Designing a minibinder against ribosomal protein bL9

The binder covers a surface of helices, loops and a short stretch of strand, where hydrophobic side chains lie among charged ones. This surface belongs to the target, large ribosomal subunit protein bL9 from unclassified Candidatus Peregrinibacteria.

Target sequence: MKVIFTQSVPGVARQGEVRNVKPGYFRNFLMPRELAIHATTRLISEWESKRKQMVIDKEQLREQFKEISKRLSEKPVLLEKKVTSKGTLYGGVKTSDVAKAVKEQLNIDLPEESIVISEPIKAVGTHKLLVHLEHKVEAKMQLKVVEKKA

Starting binder, 89 residues: MSLMDEIRELYEIFYEKLEEFLESFRKNEKKSVPYFREELDEINEEKYEKRQDLFDKGKFSPDELKEIMELSRKLGKKIMEIEEEFDNQ

Predicted starting complex, target first:
């Protein structure tokens, strides 16, 4: 008989899995403990189809974010900033500046909160940044800060 | 009343039955585990039959199935508590 597991049973099934089990095993062990649900053939089929589609959707999204990560790492993103007479930046670099530069140069929409600036960026040069993308994908990008010439 | 509302009510009724069962077991000074286990088996059988009747009546969305699985886990915890009390006799 086919059952849907309500929770993981070690060595038997994970939560949400559909398994064929012997009727005695269901009756004497799984059912009394509410470890599995005996559902109609139709209900099981709908459940399996939805789980399969959810896995496919998550895999497709993860591949999309991996491609974004690759594009972010391929070459430095340029950011023009005004500098003081001492060569330091006016005001530093904000996550909004980085997000705008990425959008303009790569046509990638990054939320500001996904961009990690661990220490203030106050000088021209190349700086390494982390970007926390969705689905546990992280990107390493280089930000090349250059002097804006009037 | 929606079919899912009937499911929620079923789980509430049987959770209360299990609580009353456990209280009755704890109050009984002569704890005959075979007798109480037979009563627990009858409760579980009635629950299964009534739940299958509701499953035969219609469809549940995947989100509704997730809720049913959560309700089942809650009942399972209560049943495990009862089984532990049986083992302590």
């Amino acid at each position: 008989m086919k059952v849907i597991f309500t929770q993981s049973v070690p060595g038997v099934a994970r939560q949400g899995e559909v398994r064929n089990v012997k009727p005695g095993y269901f009756r004497n062990f799984l059912m009394p403990r509410e470890l599995a649900i005996h559902a109609t053939t139709r209900l099981i089929s709908e459940w399996e189809s939805k789980r399969k589609q959810m896995v496919i959707d998550k895999e497709q999204l993860r591949e999309q974010f991996k491609e974004i990560s690759k594009r972010l790492s391929e070459k430095p993103v340029l950011l023009e900033k005004k500098v003081t007479s001492k060569g330091t930046l006016y005001g530093g670099v904000k996550t909004s500046d980085v997000a705008k530069a990425v959008k303009e140069q790569l046509n990638i929409d990054l939320p500001e909160e996904s961009i990690v600036i661990s220490e203030p960026i106050k000088a021209v040069g190349t700086h390494k940044l982390l970007v926390h993308l969705e689905h546990k994908v992280e990107a390493k990008m280089q930000l090349k800060v250059v002097e804006k010439k009037a | 009343m929606s079919l899912m509302d009937e499911i929620r009510e079923l789980y509430e009724i049987f959770y209360e039955k299990l609580e009353e069962f456990l209280e009755s077991f704890r109050k009984n000074e002569k704890k005959s585990v075979p007798y109480f286990r037979e009563e627990l088996d009858e409760i579980n059988e009635e629950k299964y039959e009534k739940r299958q009747d509701l499953f035969d009546k219609g469809k549940f969305s995947p989100d509704e199935l997730k809720e049913i699985m959560e309700l089942s886990r809650k009942l399972g915890k209560k049943i495990m508590e009862i089984e532990e009390e049986f083992d302590n006799q």

All structures and binding effects here are computed, and none has been tested experimentally. Each mutant is built from and compared with the incumbent, the best design so far. Residues belong to the binder unless marked as the target's.

1. Does Pro62Val outperform the starting design? Yes, it is predicted to bind better. In helix 3, Pro62 rests against target Lys50, whereas valine also reaches target Glu46 and Trp47. Its branched hydrocarbon side chain probably fits this helical surface more fully. Elsewhere, Asn44 gains packing against target Pro32, and Phe55 loses its packing with target Leu43. Val62 is carried forward.

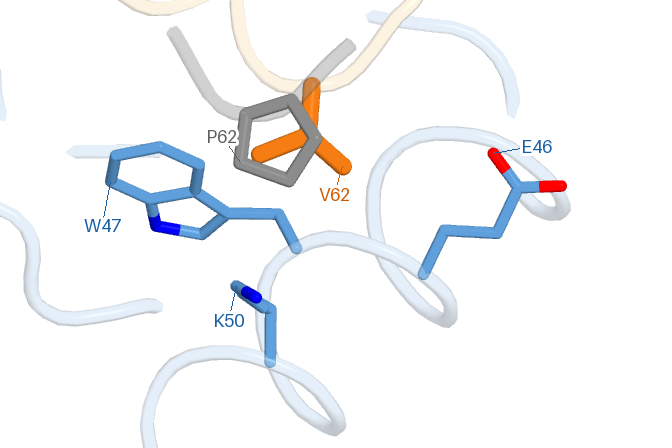
Pro62Val beside target Glu46, Trp47 and Lys50, with the old side chain gray, the new one orange and the target's residues blue. Throughout, dashed lines are the polar contacts of just the one model drawn; the discussion ignores those that don't recur across predictions.

2. Suppose Phe60Tyr+Lys66Phe+Leu75Ile is introduced: what happens to binding? It is predicted to weaken greatly. In helix 3, Phe66 extends beyond target Trp47 to target Lys50 and Met54, and Ile75 still meets target Glu34. Loop residue 60, however, largely loses its hold on target Leu43. That loss may outweigh the added packing, though no change is tested alone.

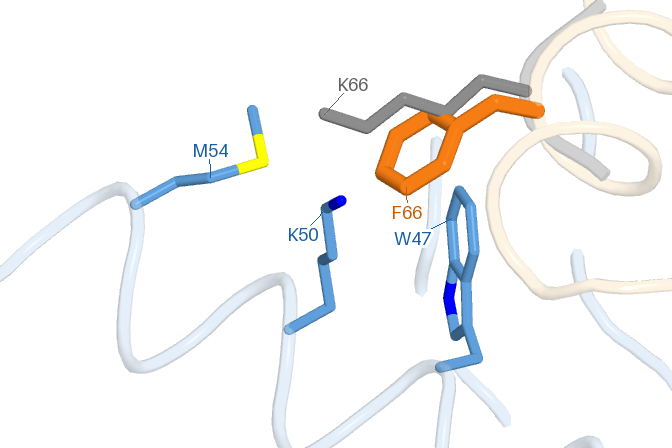
Lys66Phe with target Trp47, Lys50 and Met54.

3. Does Phe60Tyr+Lys66Asp+Leu75Phe make the binder stickier? No, it is modelled as less sticky. The three positions keep their respective target partners, Leu43, Trp47 and Glu34, so their own contacts explain little. The cost may be indirect, since Asn44 and Lys47 lose packing against target Pro32 and Glu34.

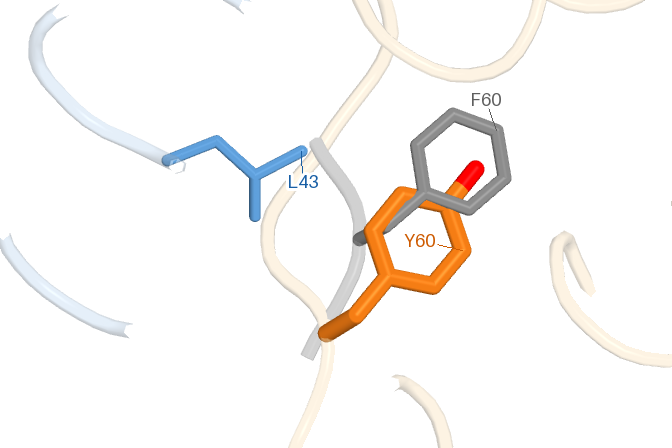
Phe60Tyr beside target Leu43.

4. Is it fair to say that Arg51Val+Gln52Leu+Lys59Glu outperforms the incumbent? No, its predicted binding is far weaker. In the loop, Glu59 replaces a like-charge pairing with a salt bridge to target Arg42. But helix 2 trades Arg51's salt bridge to target Glu34 and Gln52's hydrogen bond to the backbone of target His38 for simple packing, which seems a poor exchange.

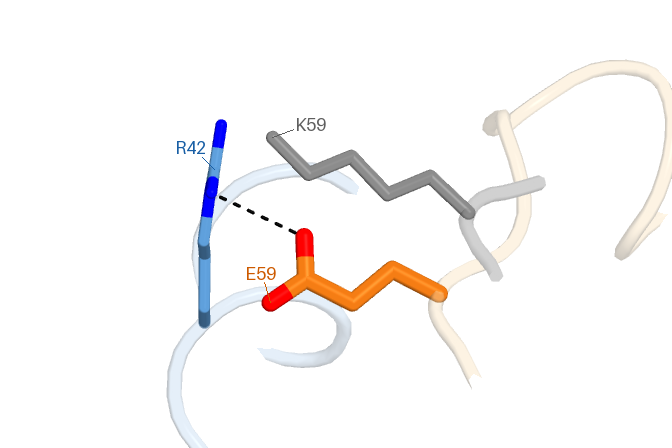
Lys59Glu beside target Arg42.

5. What happens to binding with Lys47Leu? It is expected to weaken sharply, and the binder can no longer be placed reliably. Lys47, in helix 2, lies along target Glu34 and forms a salt bridge with it. Leucine offers hydrocarbon but no charge, suggesting that this acidic spot needs its positive partner.

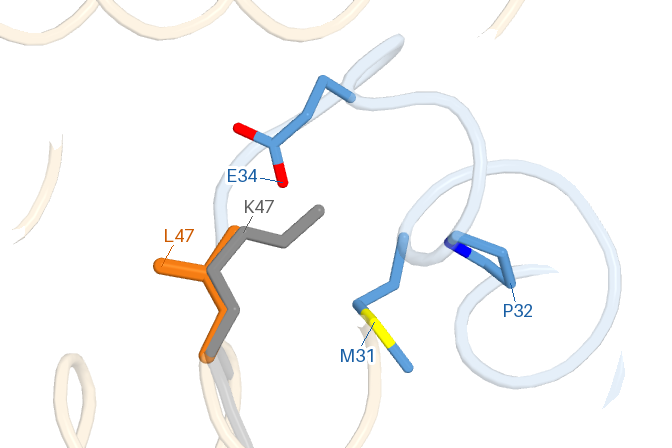
Lys47Leu overlaid on the incumbent's pose, near target Met31, Pro32 and Glu34.

6. Is the binder stickier with Phe60Ile+Leu65Arg+Glu83Arg? No, it is predicted to be much less sticky, with no dependable binding arrangement. In the incumbent, Phe60 meets target Leu43, Leu65 in helix 3 nestles against target Leu43 and Trp47, and Glu83 only grazes target Arg33. Putting charged Arg65 on that hydrophobic patch is a plausible cause.

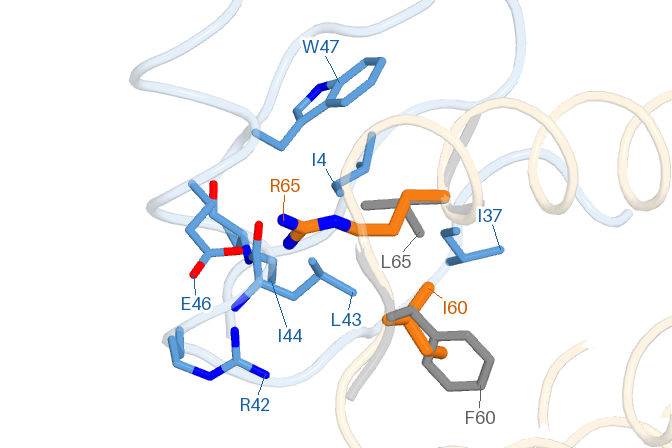
Leu65Arg and Phe60Ile overlaid on the incumbent's pose, near target Ile4, Ile37, Arg42, Leu43 and Trp47.

7. Does Lys78Leu outperform the incumbent? No, it is predicted to underperform. Neither side chain at this helix 3 position touches the target consistently. Ser72 even gains a hydrogen bond to the backbone of target Glu34, so the contacts leave the decline unexplained.

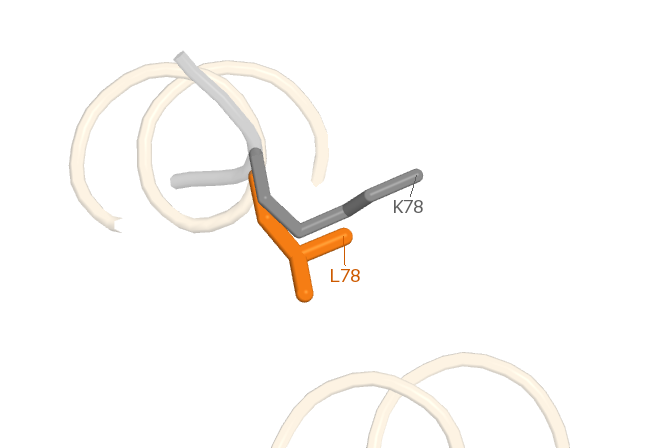
Lys78Leu, with no target residue close enough to draw.

8. Suppose the binder carries Leu65Gln: how does binding respond? Predicted binding falls steeply, and the pose becomes uncertain. Glutamine is close to leucine in size, but brings a polar amide to where leucine meets target Leu43 and Trp47. This lone change suggests that even a neutral polar group suits the patch poorly.

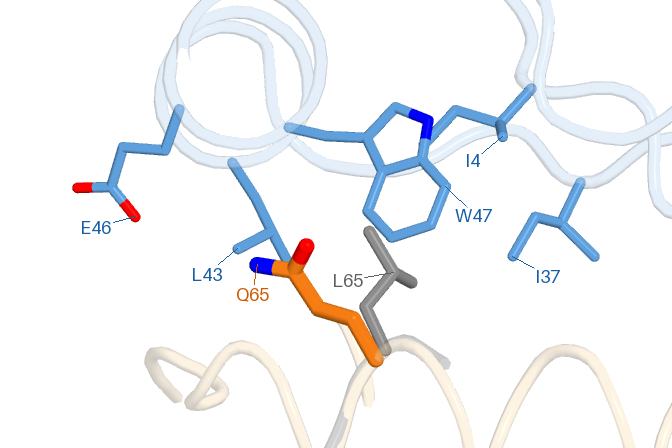
Leu65Gln overlaid on the incumbent's pose, near target Ile4, Ile37, Leu43 and Trp47.

9. Does Asn44Tyr+Lys59Leu+Lys66Arg make the binder stickier? No, it is modelled as far less sticky, without a trustworthy pose. In the incumbent, Asn44 in helix 2 hydrogen-bonds to the backbone of target Pro32, while Lys59 and Lys66 touch target Arg42 and Trp47. Tyrosine may be too long to preserve that bond, but the three effects cannot be separated.

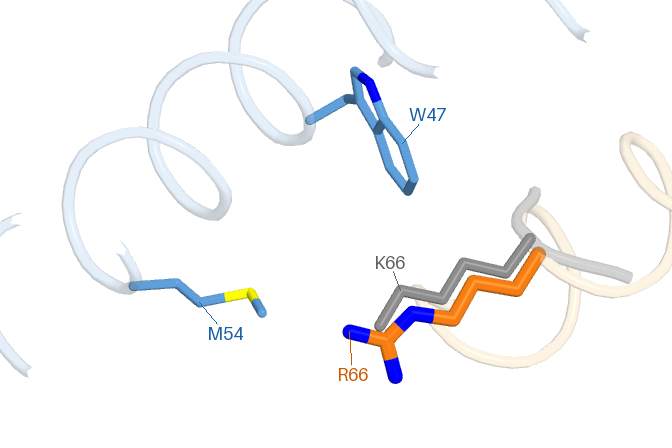
Lys66Arg overlaid on the incumbent's pose, near target Trp47 and Met54.

10. Can Tyr48Phe+Gln52Glu+Leu65Asp be said to outperform the incumbent? No, computed binding is much weaker and the placement unclear. Tyr48, in helix 2, ordinarily covers target Phe26 and Met31, and phenylalanine retains its ring. Likelier culprits are Glu52, which cannot donate glutamine's hydrogen bond to the backbone of target His38, and Asp65, a charge facing the hydrophobic patch.

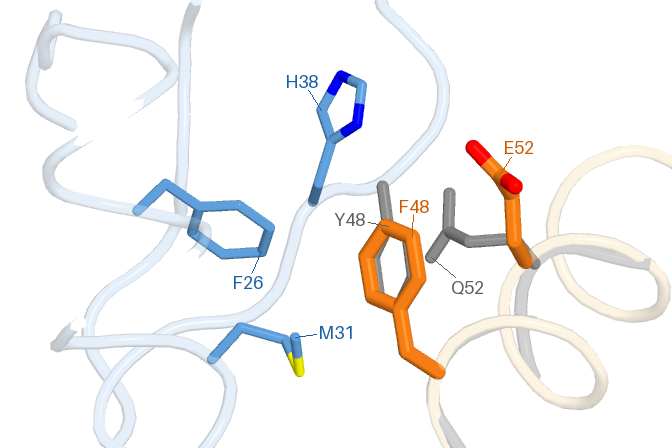
Tyr48Phe and Gln52Glu overlaid on the incumbent's pose, near target Phe26, Met31 and His38.

11. What does Arg73Lys do to binding? It is predicted to weaken it. From helix 3, Arg73 lies against target Thr6 and Gln7 and hydrogen-bonds to that threonine's backbone. Lysine keeps the charge but only brushes this loop, so arginine's reach and broad hydrogen-bonding tip appear to matter.

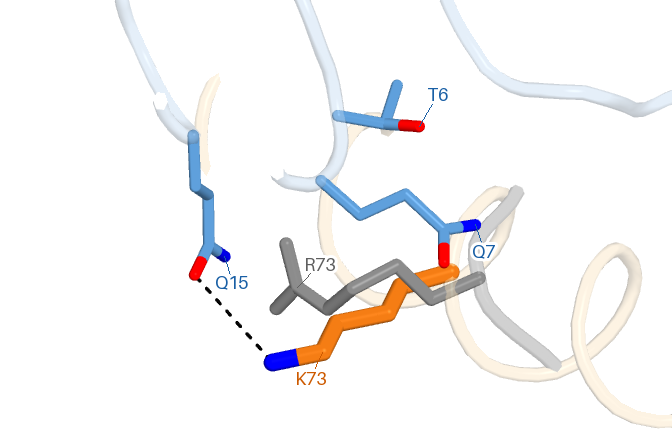
Arg73Lys with target Thr6, Gln7 and Gln15.

12. Does Leu18Tyr+Glu29Pro+Glu45Met give a stickier binder? No, a less sticky one is predicted. In helix 2, Glu45's salt bridge to target Arg27 gives way to glancing methionine contacts, and Arg73 loses its hydrogen bond to target Thr6. Positions 18, in helix 1, and 29, in a loop, have no lasting target contact before or after, but could affect the fold.

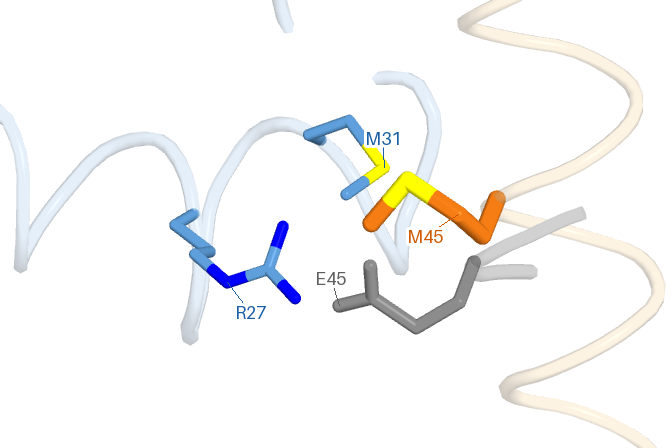
Glu45Met with target Arg27 and Met31.

13. Does Asn44Met+Leu65Arg+Arg73Phe outperform the incumbent? No, it falls far short in predicted binding, and no reliable complex emerges. The changes remove the side chains that hydrogen-bond to the target backbone at Pro32 and Thr6, and again put a charge at position 65. Any of these could contribute.

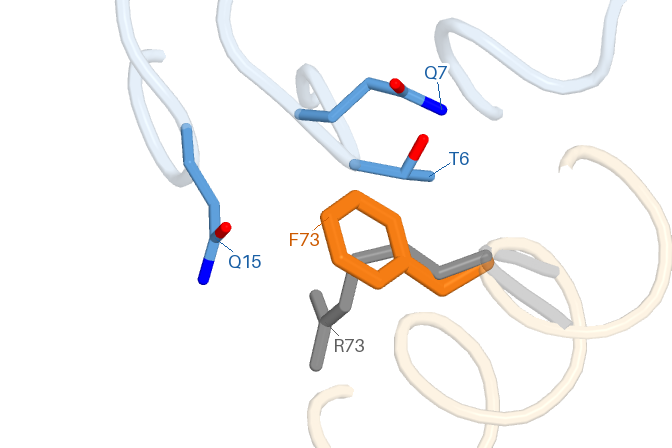
Arg73Phe overlaid on the incumbent's pose, near target Thr6, Gln7 and Gln15.

14. Suppose Asn44His+Asp56Asn+Lys59Tyr is introduced: what becomes of binding? It is predicted to improve. His44 preserves the packing and backbone hydrogen bond at target Pro32, while Asn56, in helix 2, just skims target Thr40. Tyr59 removes a positive charge beside target Arg42 and hydrogen-bonds to it instead. That relief may help, though it is not isolated, and Arg51 loses its salt bridge to target Glu34. All three changes are carried forward.

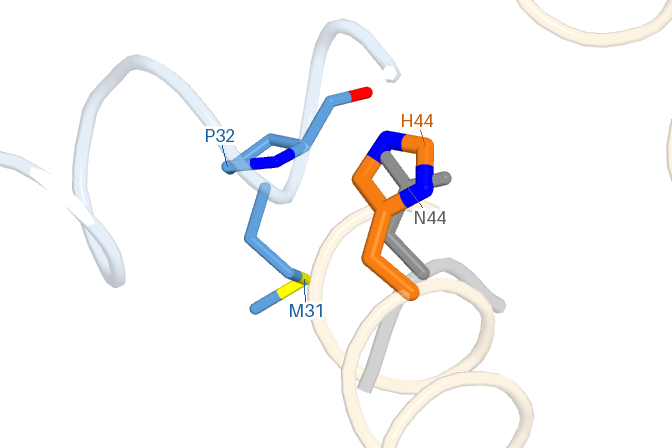
Asn44His with target Met31 and Pro32.

15. Does Glu45Met+Glu64Asp+Lys66Glu make the binder stickier? Yes, it is modelled as stickier. In this incumbent Glu45 hardly reaches target Arg27, so methionine sacrifices no salt bridge, and it now settles against target Arg27 and Met31. This context, or the different accompanying changes, may explain the contrast with mutant 12. Glu66 still touches target Trp47, and position 64 in helix 3 stays off the interface. Arg51 regains its salt bridge, and Phe60's backbone gains a hydrogen bond to target Arg42. All three changes are kept.

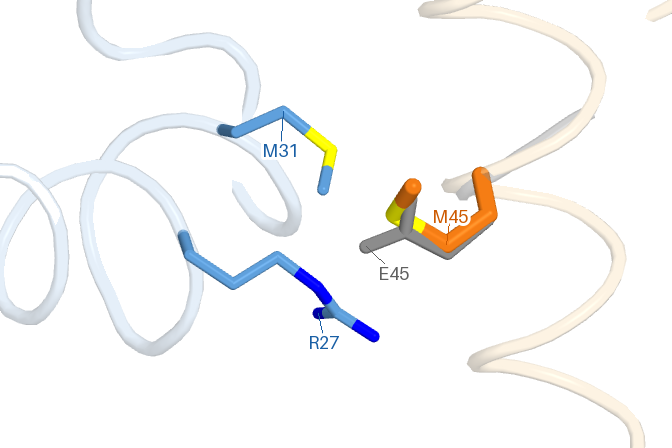
Glu45Met beside target Arg27 and Met31.

16. Is it fair to say that Asp41Ser+Lys47Ala+Phe60Asn outperforms the incumbent? No, it is predicted to underperform by a wide margin. Helix 2 loses the salt bridges from Asp41 to target Arg27 and from Lys47 to target Glu34, while residue 60 loses its backbone hydrogen bond to target Arg42. The result echoes Lys47Leu, although here the blame may be shared.

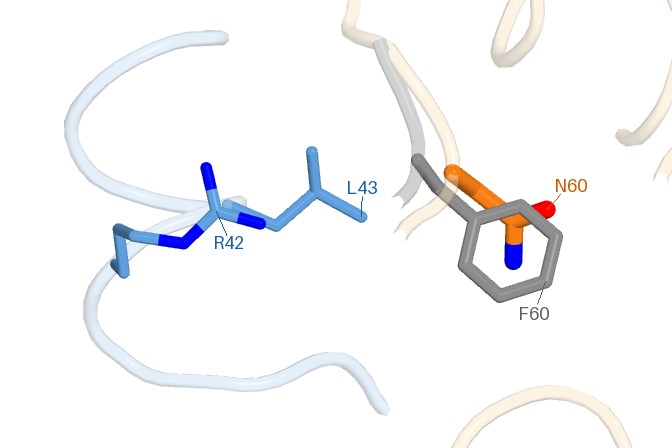
Phe60Asn with target Arg42 and Leu43.

The best design is mutant 15, which carries Asn44His+Glu45Met+Asp56Asn+Lys59Tyr+Pro62Val+Glu64Asp+Lys66Glu. Its interface is confidently modelled, and its predicted binding is far better than the starting design's.

Final sequence: MSLMDEIRELYEIFYEKLEEFLESFRKNEKKSVPYFREELDEIHMEKYEKRQDLFNKGYFSVDDLEEIMELSRKLGKKIMEIEEEFDNQ

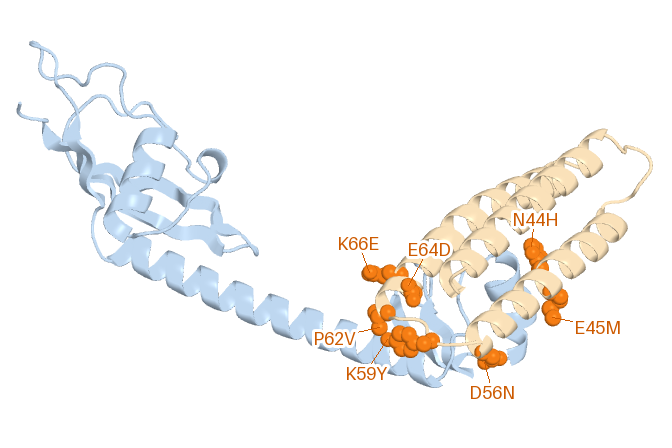
The whole final complex, with the target pale blue, the binder pale orange and side chains that differ from the start as orange spheres.

The predictions favor hydrophobic cover around target Ile4, Ile37, Leu43 and Trp47, supplied by Phe55, Val62, Leu65 and Met69. Single changes support valine over proline at 62 and leucine over glutamine at 65. Tyr48 and Met45 cover a second patch around target Met31.

Around these patches, the models favor well-matched polar partners: positive Lys47 and Arg51 for target Glu34, negative Asp41 for target Arg27, and hydrogen-bond donors at 44, 52 and 73 for the target's backbone. Of these, only Lys47 and Arg73 are tested alone. Neutral Tyr59 beside target Arg42 also appears suitable.

The predictions argue against polar or charged side chains at 65, removing the charge at 47, shortening Arg73 to lysine, and giving up established polar bonds for packing alone.